Side-chain replacements in a minibinder against an HTH marR-type protein

The target was an HTH marR-type domain-containing protein from Methanomicrobiaceae.

Target sequence: MAINIFLIHIHEEMAEAIPKHLLEKLSKLYNKTNGNSFTHEEAQEILGITKSYAGRVLPELVKAGWIKSKREKSDGRRKIYYFNDLCEIINEIGKC

Starting binder sequence: SSEEEEIEKEIDALWELFQELLAIFAEYVKAKAKSKSSSSSSKKVKRLKRKIKRTARLIIKIAEKYNNDEAKFIKSIAKRLLKYLES

Backbone model:
């Protein structure tokens, strides 16, 4: 399962602390969406930031391994963001 | 204010403890994958599992003191980890 390797990889790349402003944004996104997926527009509204600034923040959260993006089936130009699901990873491990 | 600065320092410390929890969890996942073929990895899995539970309980206790987005997020994840490990 790529998720287990992905978490280990994130930890190694996150040896340095995640900047506090990313924690604040991640926390706000998580709480406002209740952990559900969200669009670029929704991130702008939740965080109170411009389209351009969201275009810098969201990739950093992806690189830090907290969210992932997937292109919409009906519109390949639009991305949907998902939280990496620590509960899903835990459930995958626990199925043994 | 001095109170706001103290709260920020405490949230920073909580975040650091949370990052430590994630590091221990990553080691747990790695050790769990190896335990199929090694008894030494199986002992490591048990030790890491106990450390995760202990650390997560501490995080939850600290986080309950605060009503901000960071504390709520950290508490939510720690509770999910505990529920999984205790099931």
């Amino acid at each position: 399962m790529a998720i287990n390797i992905f978490l280990i990889h994130i930890h190694e790349e996150m040896a340095e602390a995640i900047p506090k402003h990313l924690l604040e944004k991640l926390s706000k996104l998580y709480n406002k969406t209740n952990g559900n997926s969200f669009t670029h527009e929704e991130a702008q509204e939740i965080l109170g930031i411009t389209k351009s600034y969201a275009g810098r923040v969201l990739p950093e959260l992806v690189k830090a391994g907290w969210i992932k993006s997937k292109r919409e089936k009906s519109d390949g130009r639009r991305k949907i963001y998902y939280f990496n699901d620590l509960c899903e990873i835990i459930n995958e491990i626990g199925k043994c | 204010s001095s109170e706001e600065e103290e709260i920020e320092k405490e949230i920073d410390a909580l975040w650091e403890l949370f990052q430590e929890l994630l590091a221990i969890f990553a080691e747990y996942v790695k050790a769990k994958a190896k335990s199929k073929s090694s008894s030494s990895s199986s002992k490591k899995v048990k030790r890491l599992k106990r450390k995760i539970k202990r650390t997560a309980r501490l995080i939850i206790k600290i986080a309950e003191k605060y009503n901000n987005d960071e504390a709520k997020f950290i508490k939510s994840i720690a509770k999910r980890l505990l529920k999984y490990l205790e099931s």

All structures and binding effects reported here were predicted by computation, and none was measured.

Candidate 1. E70K+R80D+Y84F altered binder helix 3. E70 had rested against target L23 and the like-charged E24. R80 had hydrogen-bonded to target Y30 and touched C87, while Y84 had contacted target I90 and N91 and hydrogen-bonded to the I90 and G94 backbone. Predicted binding favored the parent sequence, which was kept. The candidate could not be placed reliably on the target. Lost hydrogen bonds may have contributed, but the replacements were not tested separately.

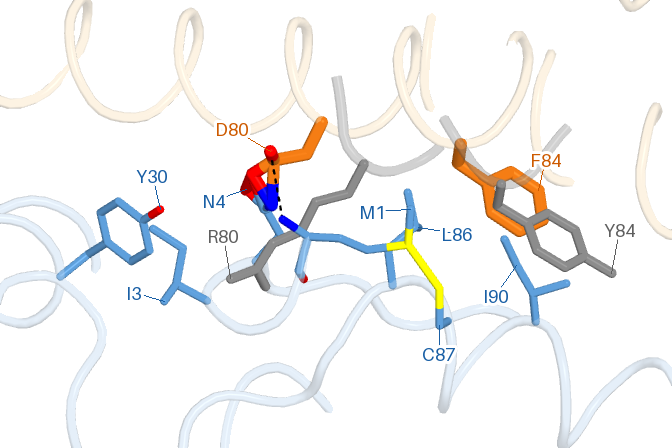
Y84F and R80D near target Y30, L86, C87 and I90, with old side chains in gray, new ones in orange and target residues in blue. In every panel, a dashed line is a polar contact in that particular model; the text goes by what most predictions agree on, which may be fewer bonds.

Candidate 2. I77M replaced a helix 3 residue that only grazed target Y30 and L86. The predicted hold on the target was firmer, and this became the parent sequence. M77 packed against target Y30 and the binder shifted, bringing its L81 onto target L86 and its Y84 onto target C87, although its R80 and Y84 each lost a hydrogen bond. Unbranched, flexible methionine probably let the helix settle better against this nonpolar surface.

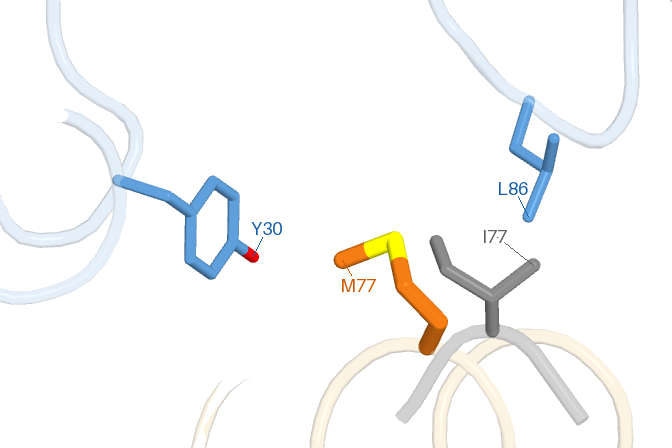
I77M beside target Y30 and L86.

Candidate 3. L22V+E70L+L81I changed L22 in helix 1, which brushed target I90, along with E70, against target L23 and E24, and L81, against target L86. The computed effect on binding was strongly negative, and the candidate was dropped. No dependable bound arrangement emerged. Valine and isoleucine branch close to the backbone and may have fitted less well than the leucines, though no single replacement could be blamed.

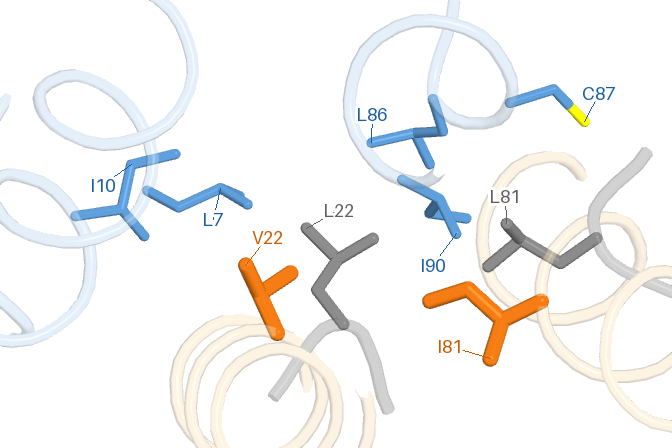
L22V and L81I with target L7, I10, L86, C87 and I90.

Candidate 4. E20A+L81K replaced E20, a helix 1 residue without a stable target contact, and L81, which lay against target L86. The predicted outcome was a large loss of engagement, so the parent sequence stayed. The binder's position became uncertain. Putting a charged lysine against a nonpolar patch seemed the likelier cause.

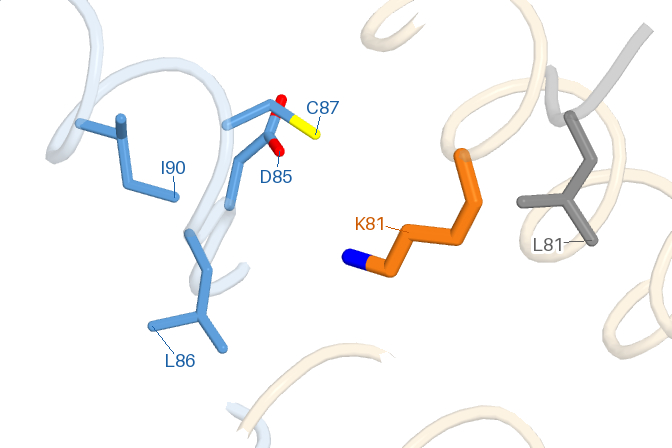
L81K near target D85, L86, C87 and I90.

Candidate 5. W15L+F25W+S76F involved helices 1 and 3. W15 had contacted target L23, F25 had contacted target I90, and S76 had scarcely reached target Y30. Once these replacements were introduced, the modelled interaction weakened, and they were discarded. L15 met target K20 and L23, W25 stayed on target I90, and F76 reached target Y30. However, the binder shifted, separating its E70 from target L23 and its M77 from target Y30. The bulky new rings may have disturbed its seating.

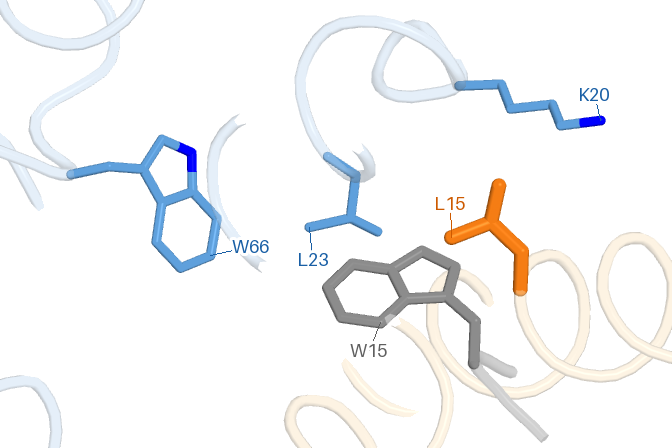
W15L with target K20, L23 and W66.

Candidate 6. A26L enlarged a helix 1 residue in marginal contact with target I90, I93 and G94. Predicted binding was about tied with that of the parent sequence, which was retained. The new leucine packed against target I90 and binder R80 regained its hydrogen bond to target Y30, while binder D12 lost its packing with target K20. These changes may have offset one another.

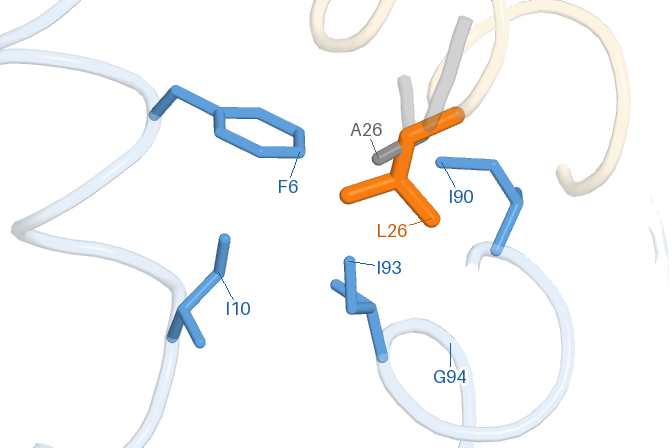
A26L among target F6, I10, I90, I93 and G94.

Candidate 7. Q19N+E20R+A23I altered helix 1, where Q19 and E20 had no persistent partner and A23 touched target F6. Judged against the parent sequence, the candidate was predicted to hold more firmly, and all three replacements were carried forward. N19 only grazed target M14, and neither R20 nor I23 made a lasting contact. The contacts did not explain the gain.

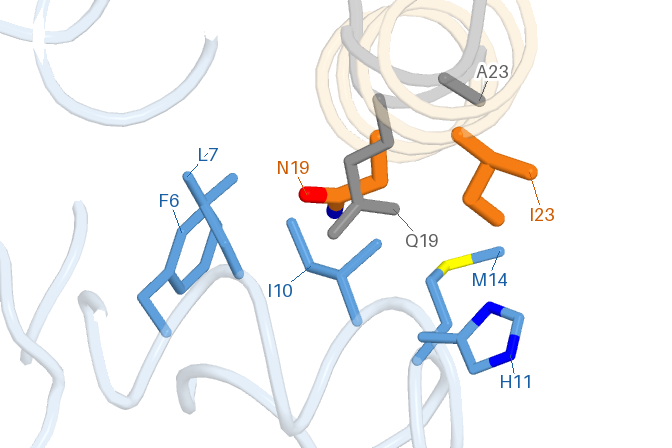
Q19N and A23I near target F6, L7, I10, H11 and M14.

Candidate 8. D12F+E70Y exchanged two acidic residues for aromatic ones. D12, in helix 1, had formed a salt bridge with target K20, and E70 had lain against target L23 and E24. The expected effect on binding was roughly neutral, and neither replacement was kept. F12 hardly reached target K20, whereas Y70 kept both neighbors without the charge repulsion. The binder also shifted, and its D69 lost a hydrogen bond to target N31. Relief of the repulsion may have balanced the lost polar contacts.

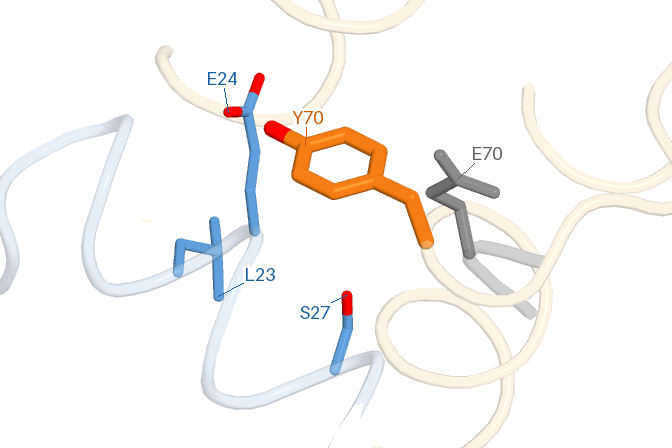
E70Y beside target L23, E24 and S27.

Candidate 9. F73L replaced a helix 3 ring nestled among target L23, L26, S27, Y30 and W66. The computed outcome for engagement was a large loss, and F73 was retained. No reliable placement was found for the candidate. Because this replacement stood alone, it suggested that the largely nonpolar pocket needed the size and flat aromatic face of phenylalanine.

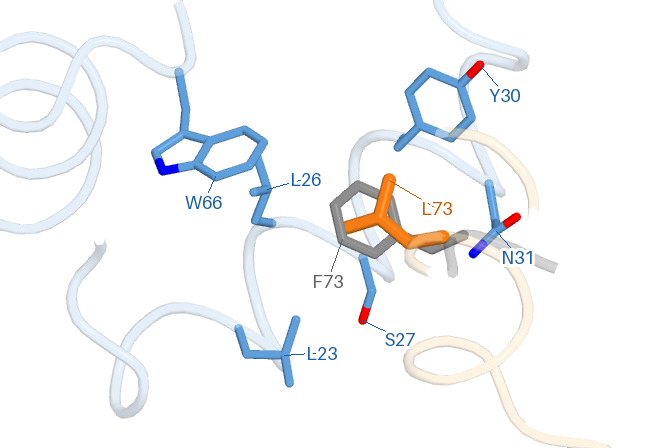
F73L among target L23, L26, S27, Y30 and W66.

Candidate 10. W15V+Y84W shrank one side chain and enlarged another. W15 had touched target L23 and W66, while Y84 had touched target C87 and hydrogen-bonded to N91. With the pair introduced, the predicted interaction strengthened, giving a new parent sequence. V15 packed against target K20 and L23, and W84 against target C87 and I90. The binder shifted so that its F18 reached target L23 and its N19 met target E16 and hydrogen-bonded to the A17 backbone. Valine may have let helix 1 sit closer while tryptophan covered more nonpolar surface, but their shares were not resolved.

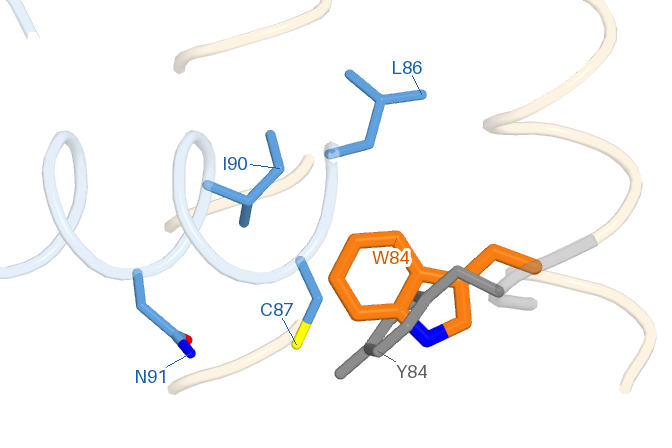
Y84W with target L86, C87, I90 and N91.

Candidate 11. F18W+N19V changed adjacent helix 1 residues. F18 had packed against target L23 and W66, and N19 had lain along the target's E16 to I18 loop, hydrogen-bonding to the A17 and I18 backbone. In predicted binding, the parent sequence had a large advantage and was kept. The candidate had no well-defined bound position. Valine's side chain cannot form hydrogen bonds, and tryptophan may have been too large for its site; either could have caused the loss.

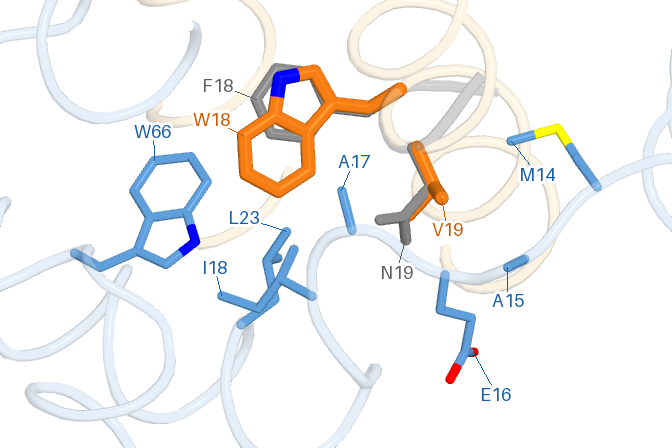
N19V and F18W laid onto the earlier design's pose, near target M14 to I18, L23 and W66.

Candidate 12. F25A+I74V trimmed F25, which touched target I90, and I74 in helix 3, which touched target L23. The modelled hold was neither clearly firmer nor looser, and the parent sequence stood. A25 still reached target I90, while V74 only brushed target L23. Binder R80 traded its hydrogen bond with target Y30 for a salt bridge with target D85, and binder L81 and W84 left target I90. The ring at position 25 appeared dispensable.

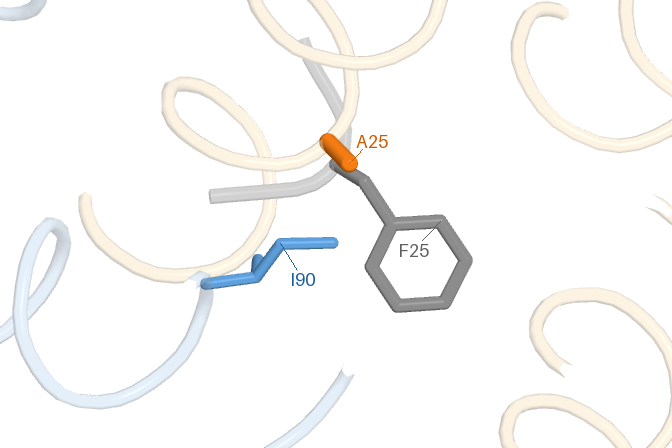
F25A beside target I90.

Candidate 13. E27R+S76M replaced E27, a helix 1 residue with no consistent target contact, and S76, at the very edge of target Y30. The predicted effect on binding was positive, and both entered the parent sequence. M76 packed against target Y30, and binder M77 moved from that ring to target W66. R27 found no stable partner. The two methionines plausibly covered the aromatic patch better together, although a contribution from the charge reversal could not be excluded.

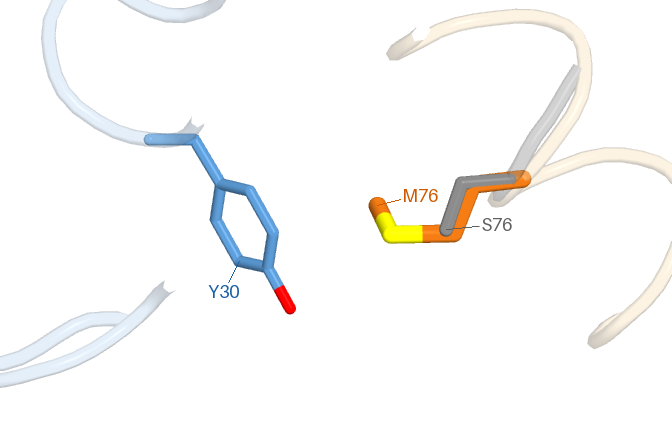
S76M beside target Y30.

Candidate 14. W84Y restored the starting residue where tryptophan had spanned target L86, C87 and I90. The expected outcome for engagement was a loss, so W84 stayed. Tyrosine only skimmed target L86 and C87, and binder M77 lost contact with target W66 and L86. This single replacement showed that tryptophan mattered in its own right, probably because its larger ring system bridged the nonpolar patch.

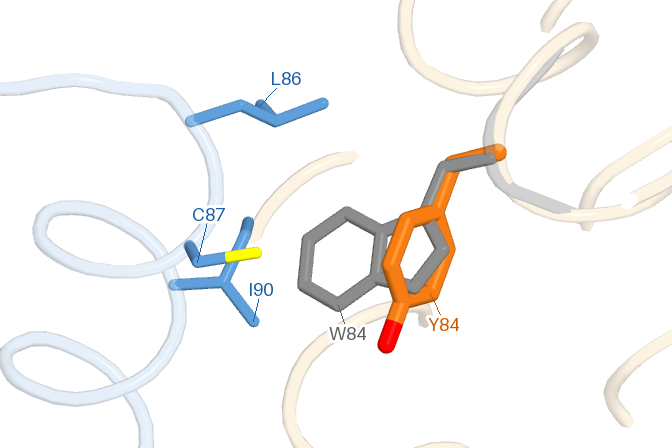
W84Y with target L86, C87 and I90.

Candidate 15. D12N+F25Y neutralized the residue salt-bridged to target K20 and added a hydroxyl to the ring lying on target I90. The computed interaction persisted essentially unaltered, and the pair was not adopted. N12 still touched target K20 without the salt bridge, and Y25 remained on target I90. The charge pair apparently contributed little, as is common when salt bridges compete with water.

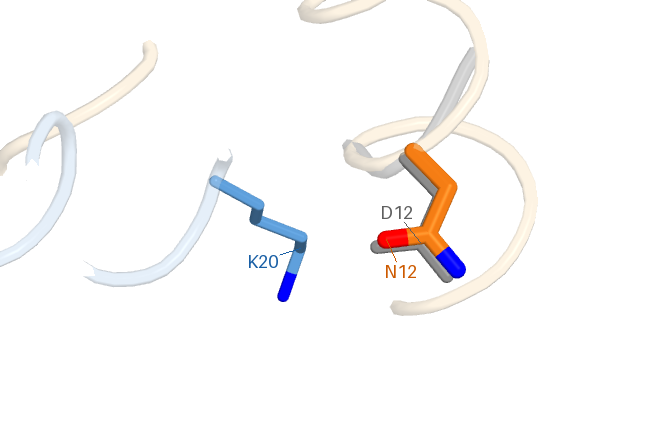
D12N beside target K20.

Candidate 16. N19F+R80Y put aromatic rings in place of N19, which hydrogen-bonded to the target's A17 and I18 backbone, and R80, which hydrogen-bonded to target Y30. Predicted binding heavily favored the parent sequence, which remained. F19 contacted target F6, I10 and A17, and Y80 contacted target L86 and I90. The hydrogen bonds disappeared, and the shifted binder lost packing at its V15, L22 and I74. New nonpolar contacts apparently could not substitute for the polar ones that had helped position the helices.

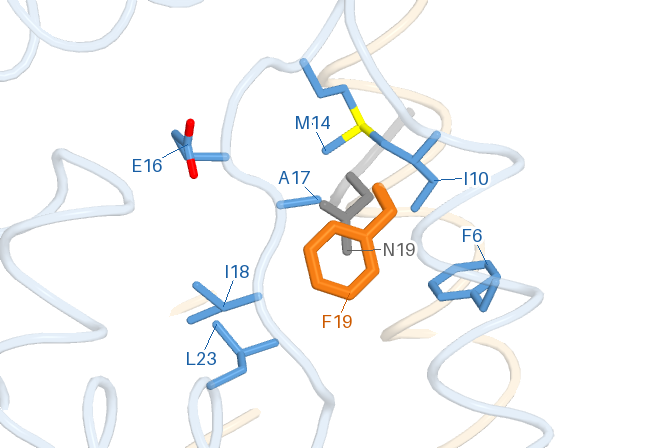
N19F near target F6, I10, E16, A17 and I18.

Candidate 17. D69S+F73L changed two helix 3 residues. D69 had touched target S27 and K28 and hydrogen-bonded to N31, and F73 had filled the pocket lined by target L23, L26, S27, Y30 and W66. The predicted hold was far looser, and the candidate was rejected. S69 hydrogen-bonded to target S27 instead of N31, and L73 no longer reached target L23 or W66. An underfilled pocket was the likely cause, since F73L alone had been similarly damaging, leaving the role of D69S unclear.

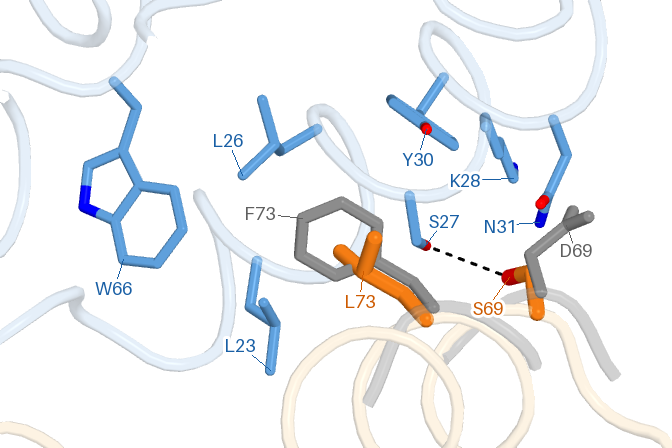
F73L and D69S with target L23, S27, Y30, N31 and W66.

The best design was candidate 13, which carried W15V+Q19N+E20R+A23I+E27R+S76M+I77M+Y84W. It was predicted to bind far better than the starting design, with a confidently modelled interface.

Final binder sequence: SSEEEEIEKEIDALVELFNRLLIIFARYVKAKAKSKSSSSSSKKVKRLKRKIKRTARLIIKIAEKYNNDEAKFIKMMAKRLLKWLES

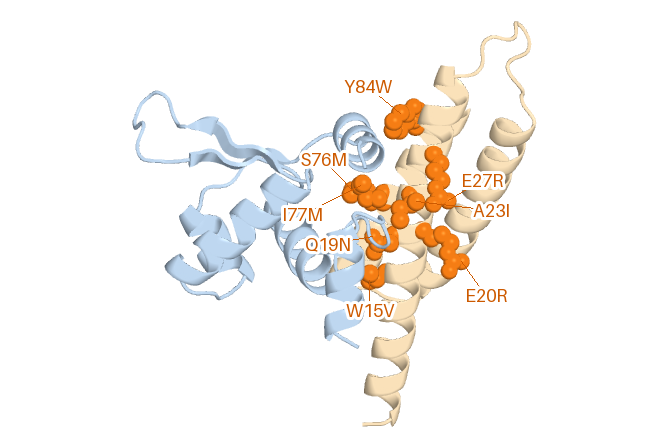
The final complex, with the target in pale blue, the binder in pale orange and side chains that differ from the start as orange spheres.

Overall, the predictions favored a largely nonpolar face on binder helices 1 and 3, positioned by a few hydrogen bonds. On helix 3, they favored phenylalanine at 73 in the pocket around target L23, Y30 and W66, and tryptophan at 84 across target L86, C87 and I90. Flexible methionine suited position 77 and probably 76, together covering target Y30, W66 and L86. Binder L81 completed the nonpolar patch, while binder D69 and R80 hydrogen-bonded to target N31 and Y30, respectively, though none of these three was varied alone.

On helix 1, where the evidence came mostly from combined replacements, the predictions favored asparagine at 19 to bond with the target's loop backbone, compact valine at 15, and the nonpolar F18 and L22 against target W66. Binder positions 12, 25 and 26 tolerated the changes tried. The clearest things to avoid for predicted binding were smaller side chains at 73 or 84. With less certainty, the predictions also disfavored nonpolar residues at 19, a larger ring at 18, lysine or isoleucine at 81, and loss of the arginine at 80.